Side-chain requirements of a minibinder against a cellobiose-specific IIA component

The surface covered by the binder lay mainly on helices of the target, the cellobiose-specific IIA component of the phosphotransferase system (PTS) from Bacillota. It combined a stretch near the N-terminus with a segment from much later in the chain.

The target sequence was: MDIEEIVMSIIINSGEARAFAYEALRKVRSGDYQEAEINALLDKANDAIGQAHETQTALLHKEASGESILISILFVHAQDHLMTSISEKNLIIEMIEMTKMIHTLAGKLTKGGNDHD

The starting design, a 65-residue minibinder, was: MTREERRQRWADPIIKLLKKGDYESALVVAEYLRETMGGMPVEELIRLLGEKSPEAARLYRRLVQ

Co-folded model of the target and the binder:
Amino acid sequence: MDIEEIVMSIIINSGEARAFAYEALRKVRSGDYQEAEINALLDKANDAIGQAHETQTALLHKEASGESILISILFVHAQDHLMTSISEKNLIIEMIEMTKMIHTLAGKLTKGGNDHD
Amino acid sequence: MTREERRQRWADPIIKLLKKGDYESALVVAEYLRETMGGMPVEELIRLLGEKSPEAARLYRRLVQ
Repeated sequence: MDIEEIVMSIIINSGEARAFAYEALRKVRSGDYQEAEINALLDKANDAIGQAHETQTALLHKEASGESILISILFVHAQDHLMTSISEKNLIIEMIEMTKMIHTLAGKLTKGGNDHD
Repeated sequence: MTREERRQRWADPIIKLLKKGDYESALVVAEYLRETMGGMPVEELIRLLGEKSPEAARLYRRLVQ
């Protein structure tokens, strides 16, 4: 795998991790989901991040050999994309838990809506 | 690698990024391809993307205009 393929793989896998994480959040927000389905999507996000990280290690070996010109700009984008995707995935996990909490509270309000007024 | 082989190699990744809504990455990769191809015209890349995905070509055109 040449340097351009390595860098592009990092970019694509980072984007896929973000996409899987947002799909999980979207399903939780809809209220129509199975816990196993959400966990499967988050596992796919983590797998994509893991693949991007392994590919990043391969790129570091290539760059140490002196191959870098236009690849350096694309590499910076790939690193930025990976880091932001990891950060967003972690925040989305927290948002999923908050959304579940909101659904629980909304359910309580619907069922006991005249308790205090 | 031939010019045509390089064009085909990068078309699918760009399309994938566009369809996933990762427009920043798609633009960076598209500019990288165009610059490394001696300044490929935007219309040439639009045509290349359209051969595989009319949707991706429309997305890219909107992003660069």

All structures and outcomes were computed rather than measured, so each statement about binding is a prediction drawn from a modelled interface. Each mutant was made from the running best and compared with it.

The first mutant carried R6L, in helix 1 of the binder, and its predicted affinity fell. Neither it nor the starting design could be placed reliably on the target, so no contacts explained the difference. The substitution was dropped.

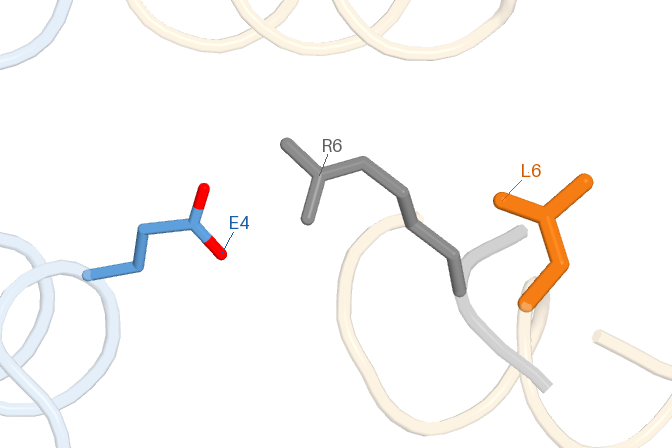
R6L is shown with target Glu4, with the old side chain in gray, the new one in orange and the target residue in blue. Here and below, any dashes link polar atoms that lie close in one sampled model; some don't hold up in repeat predictions, and the text doesn't count them.

With P13W, also in helix 1, computed binding went up sharply. The binder now took a well-defined position, with Trp13 lying against target Glu4, Glu5, Met8 and Ile12. The broad indole ring probably covered the two hydrophobic residues and the aliphatic stems of the glutamates, and removing proline may also have steadied the helix. This mutant became the running best.

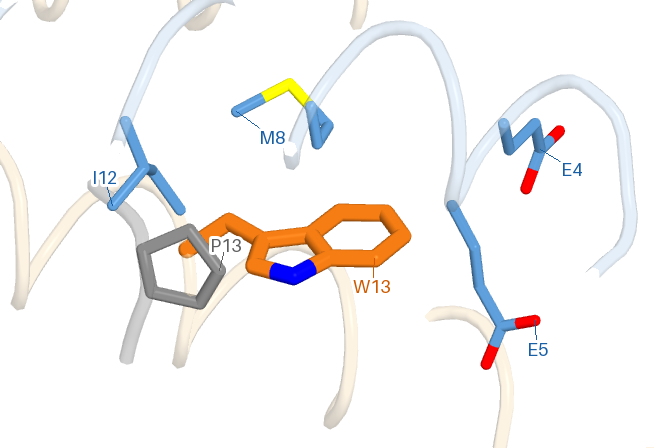
P13W is shown with target Glu4, Glu5, Met8 and Ile12.

The helix 1 combination R9T, K16A and L17I was predicted to be very harmful and was discarded. Binder Arg9 had formed salt bridges with target Asp2, Glu4 and Glu5, and Lys16 had rested on target Ile12, but neither replacement made a lasting contact. Ile17 kept target Ile12 but lost Ile11. Target Glu4 gained a hydrogen bond from binder Tyr32 while losing one from Trp10, along with its contact with Trp13. Removing positive charge beside an acidic patch was a likely cause, although the substitutions were not separated.

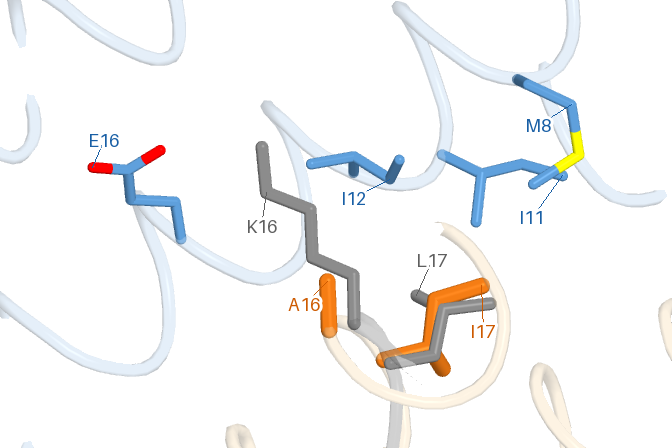
L17I and K16A are shown with target Met8, Ile11, Ile12 and Glu16.

Predicted affinity rose with K20I, near the end of helix 1. Binder Lys20 had lain against target Glu16 and paired with its charge. Ile20 covered both Gly15 and Glu16, while binder Lys16 took over the salt bridge. The design thus seemed to gain packing over the space left by a glycine without giving up an ion pair. K20I was carried forward.

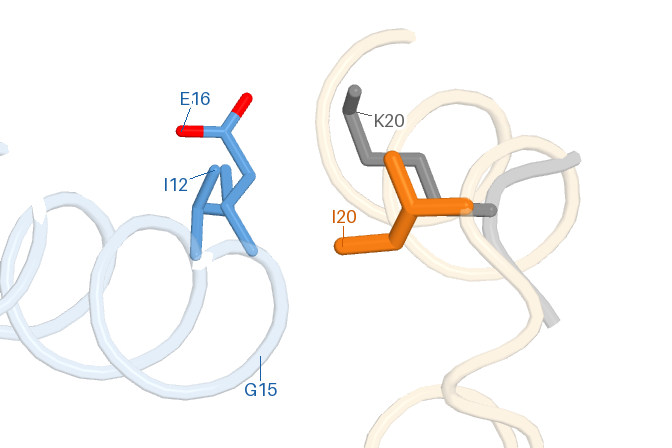
K20I is shown with target Ile12, Gly15 and Glu16.

A mutant combining M1P in the N-terminal loop, W10F in helix 1 and L33F in helix 2 was superior by the score and became the running best. Binder Trp10 had hydrogen-bonded to target Glu4 and contacted Glu4, Met8 and Leu74, whereas Phe10 only leaned on Glu4. Pro1 grazed target Asp2, and position 33 stayed out of contact. Elsewhere, binder Tyr32 gained a hydrogen bond to Glu4, Trp13 lost touch with that residue, and Lys16 settled against target Glu16. The benefit may have come from this rearrangement, but could not be assigned to one substitution.

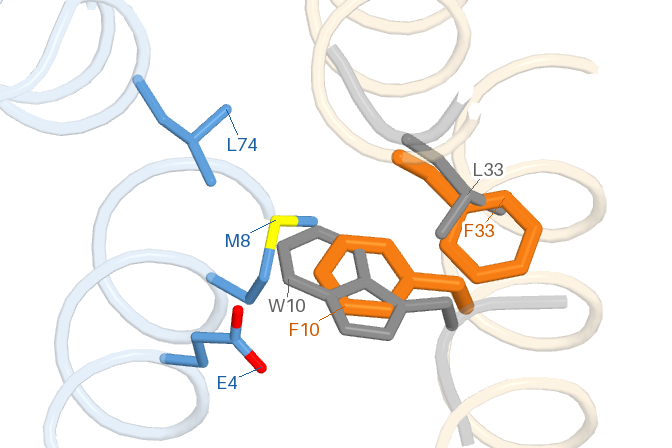
W10F and L33F are shown with target Glu4, Met8 and Leu74.

When W13K and K16A in helix 1 were joined by Y32V in helix 2, computed binding went down steeply, and the mutant was set aside. It no longer had a reliable position on the target. Binder Trp13 had covered target Glu5, Met8 and Ile12, Lys16 had engaged Ile12 and Glu16, and Tyr32 had reached Glu4 and Leu74. Losing two aromatic rings and a salt bridge together probably left too little to hold the binder in place.

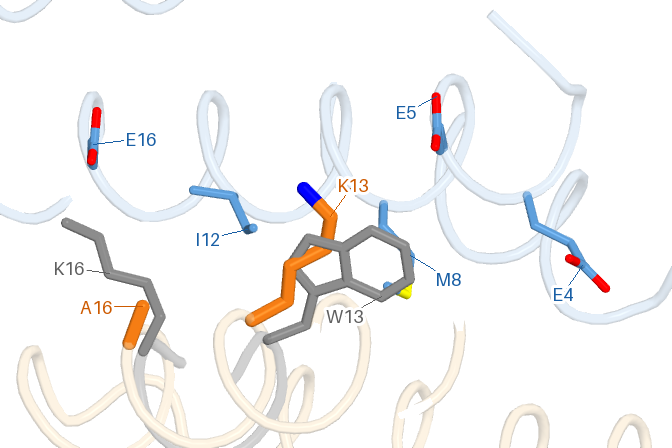
W13K and K16A are shown with target Glu4, Glu5, Met8, Ile12 and Glu16.

E51K, a charge reversal in helix 3, was predicted to be harmless but brought no gain and was not kept. Neither side chain engaged the target, and a new contact between binder Val29 and target Ile11 made no evident difference.

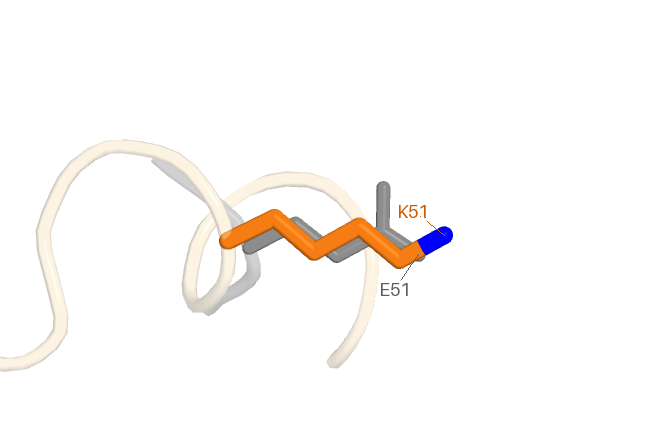
E51K is shown, with no target residue close enough to draw.

The loop substitution M40I left predicted affinity about level, and the running best stood. Neither methionine nor isoleucine made a steady target contact, which probably explained the tolerance.

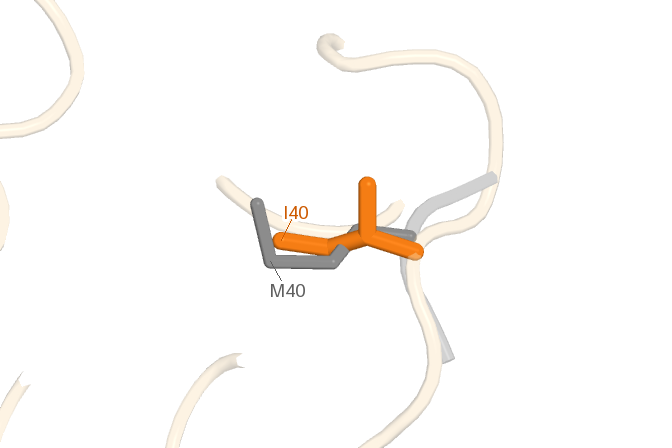
M40I is shown, with no target residue within drawing range.

The mutant bearing R9D, F10V and L17S, all in helix 1, was expected to be a far weaker binder and was rejected. Asp9 lost the arginine's salt bridges to target Asp2, Glu4 and Glu5, and Val10 fell short of Glu4. Ser17 only brushed target Ile12, where leucine had covered Ile11 and Ile12. Binder Lys16 also let go of target Glu16. Charge repulsion and lost hydrophobic packing may both have contributed.

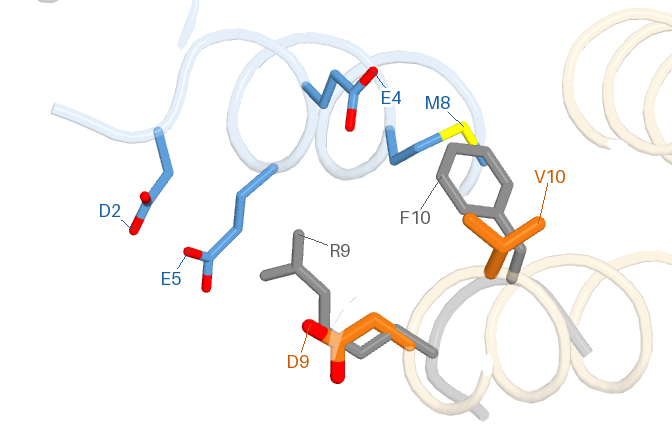
R9D and F10V are shown with target Asp2, Glu4, Glu5 and Met8.

With S53D, in a binder loop, computed binding hardly moved. The position had no steady target contact before or after, so the added charge apparently had little to act on. Serine was retained.

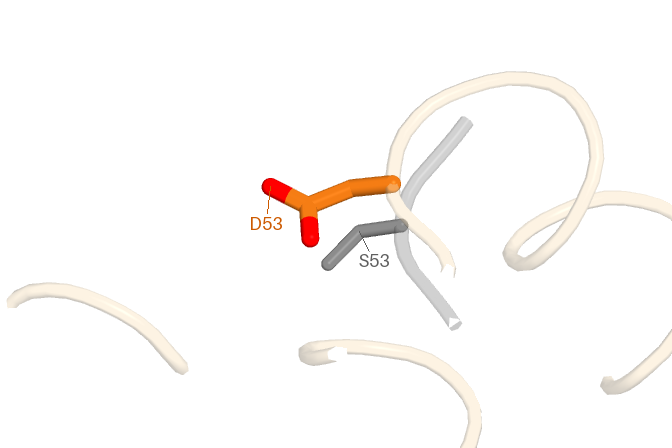
S53D is shown, with no target residue near enough to include.

R6H, in helix 1, was about equal to the running best by the score and was not adopted. Binder Arg6 had formed a salt bridge with target Glu4, which histidine only skimmed. That bridge appeared dispensable, perhaps because binder Arg9 also paired with Glu4.

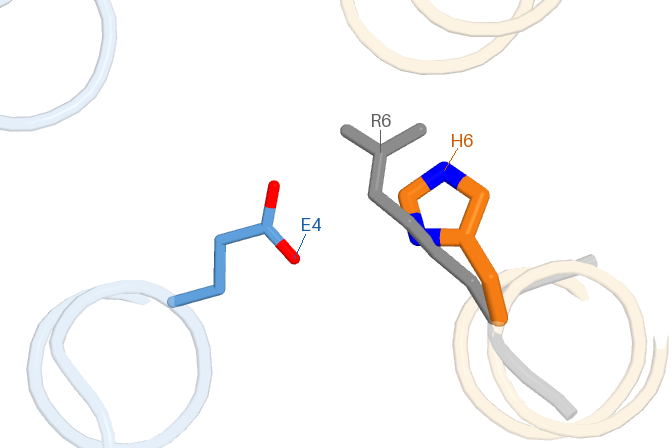
R6H is shown with target Glu4.

The helix 1 substitutions K16A, L17F and I20A together made predicted affinity fall sharply, and none was kept. Phe17 added target Met8 to the leucine's contacts with Ile11 and Ile12. However, Ala16 gave up target Ile12 and the Glu16 salt bridge, Ala20 no longer reached Gly15 or Glu16, and binder Asp22 lost its bridge to target Arg18. Whatever the larger ring offered, it apparently could not offset the shortening of its neighbours.

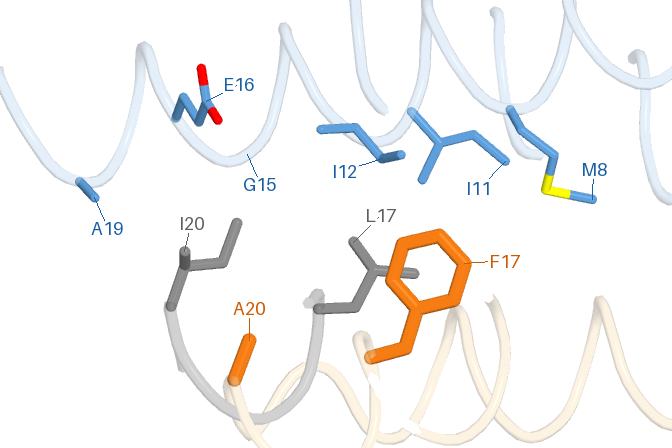
L17F and I20A are shown with target Met8, Ile11, Ile12, Gly15, Glu16 and Ala19.

E24R, in helix 2, was predicted to be harmless, though no improvement, and the running best remained. Neither residue held a target contact. The salt bridge from binder Asp22 to target Arg18 disappeared here too, suggesting that it was not essential by itself.

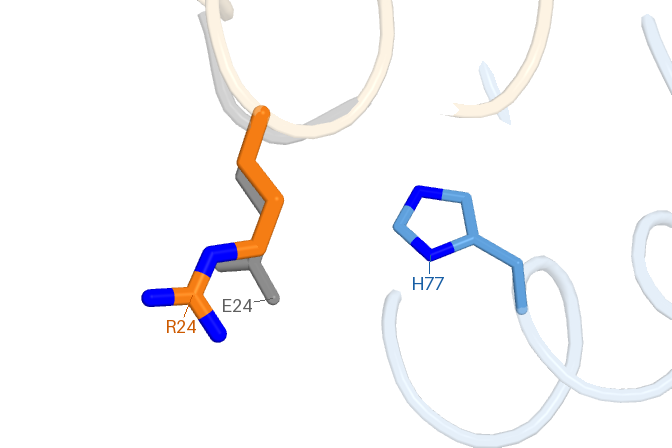
E24R is shown with target His77.

Combining R9H and I20E in helix 1 with D22P in the following loop gave a mutant far inferior by the score, which was discarded. His9 kept only a glancing contact with target Glu5 in place of the arginine's salt bridges. Glu20 replaced nonpolar packing with a negative charge beside target Glu16. Pro22 rested on target His81 but lacked the aspartate's hydrogen bond to it and the bridge to Arg18, and binder Leu17 lost target Ile12. Poorer charge matching along helix 1 was a plausible explanation.

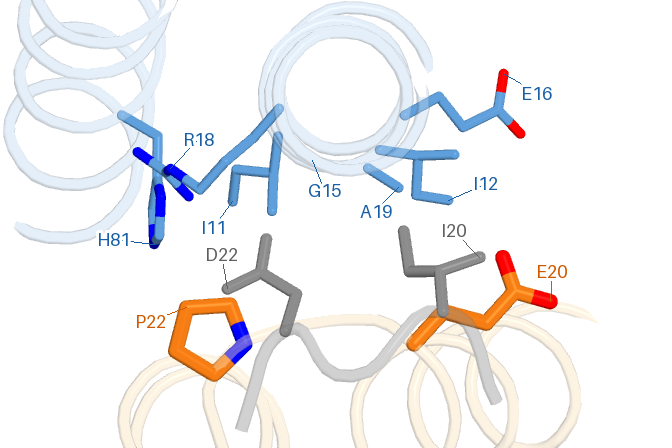
D22P and I20E are shown with target residues including Gly15, Glu16, Arg18 and His81.

E24D, E51K and R61E, in helices 2, 3 and 4 respectively, left computed binding essentially unchanged and were not carried forward. None of these positions engaged the target before or after, consistent with charge mattering little outside the interface.

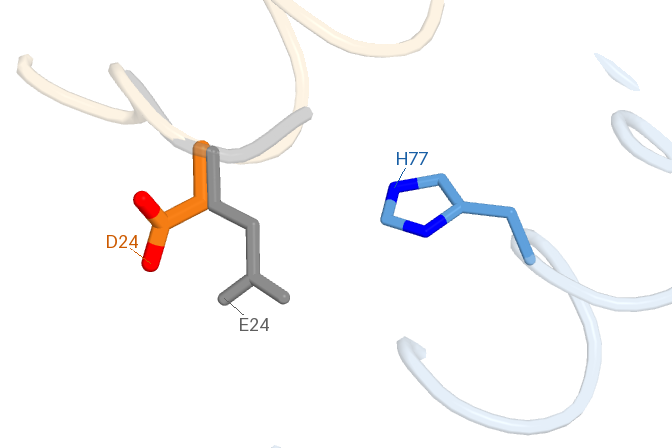
E24D is shown with target His77.

V29I, in helix 2, was predicted to be harmful. Binder Val29 had touched both Met8 and Leu74 of the target, whereas isoleucine kept only Met8. The extra carbon may have fitted poorly between them, and valine was retained.

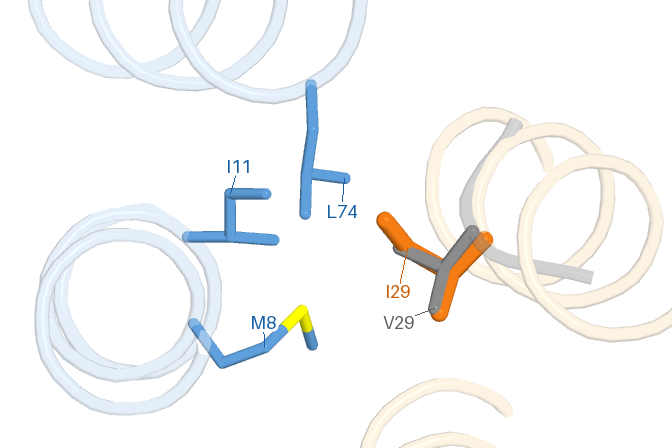
V29I is shown with target Met8, Ile11 and Leu74.

The helix 2 mutant Y32V was expected to be a weaker binder and was not kept. Binder Tyr32 had lain on target Leu74 while hydrogen-bonding to Glu4. Valine contacted Ile73 and Leu74 but had no hydroxyl to offer. Added contacts from binder Phe10 to Leu74 and from Trp13 to Glu4 did not compensate, suggesting that the tyrosine's reach and polar tip mattered.

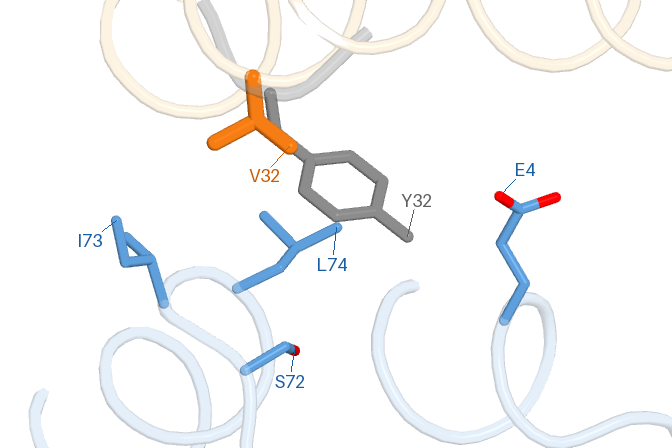
Y32V is shown with target Glu4, Ser72, Ile73 and Leu74.

The best design overall carried M1P, W10F, P13W, K20I and L33F. It had a confidently modelled interface and a predicted affinity far above that of the start.

Its sequence was: PTREERRQRFADWIIKLLKIGDYESALVVAEYFRETMGGMPVEELIRLLGEKSPEAARLYRRLVQ

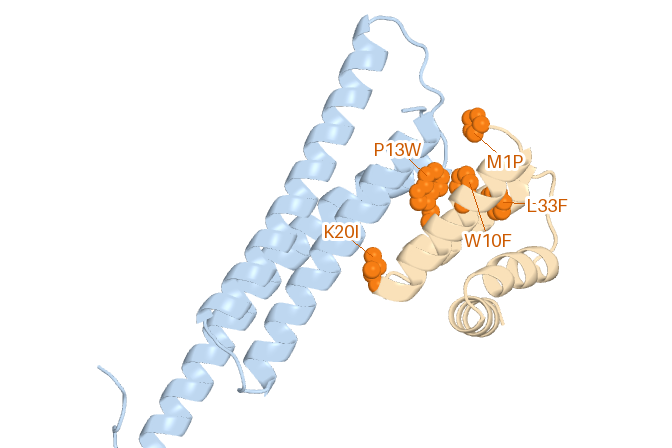
The final complex is shown with the target in pale blue, the binder in pale orange and the side chains that differ from the start as orange spheres.

Taken together, the predictions favored a binder that covered target Met8, Ile11, Ile12 and Gly15 with nonpolar side chains and met the flanking acidic residues with positive charge. Single substitutions supported tryptophan at binder position 13 most strongly, and also isoleucine at 20, a compact valine at 29 and tyrosine at 32. The case for Arg9 beside target Asp2, Glu4 and Glu5, Lys16 beside Glu16, and Leu17 on the isoleucine pair rested on combined mutants. Binder Phe10 against target Glu4, and Asp22, Ser25 and Val28 around target His77 and His81, extended the interface but were never tested alone. Arg6 could give way to histidine, and the noncontacting positions that were tried tolerated change. The predictions argued against acidic residues at 9 or 20, shortening several helix 1 contact residues at once, enlarging Val29, or stripping the aromatic rings from positions 13 and 32.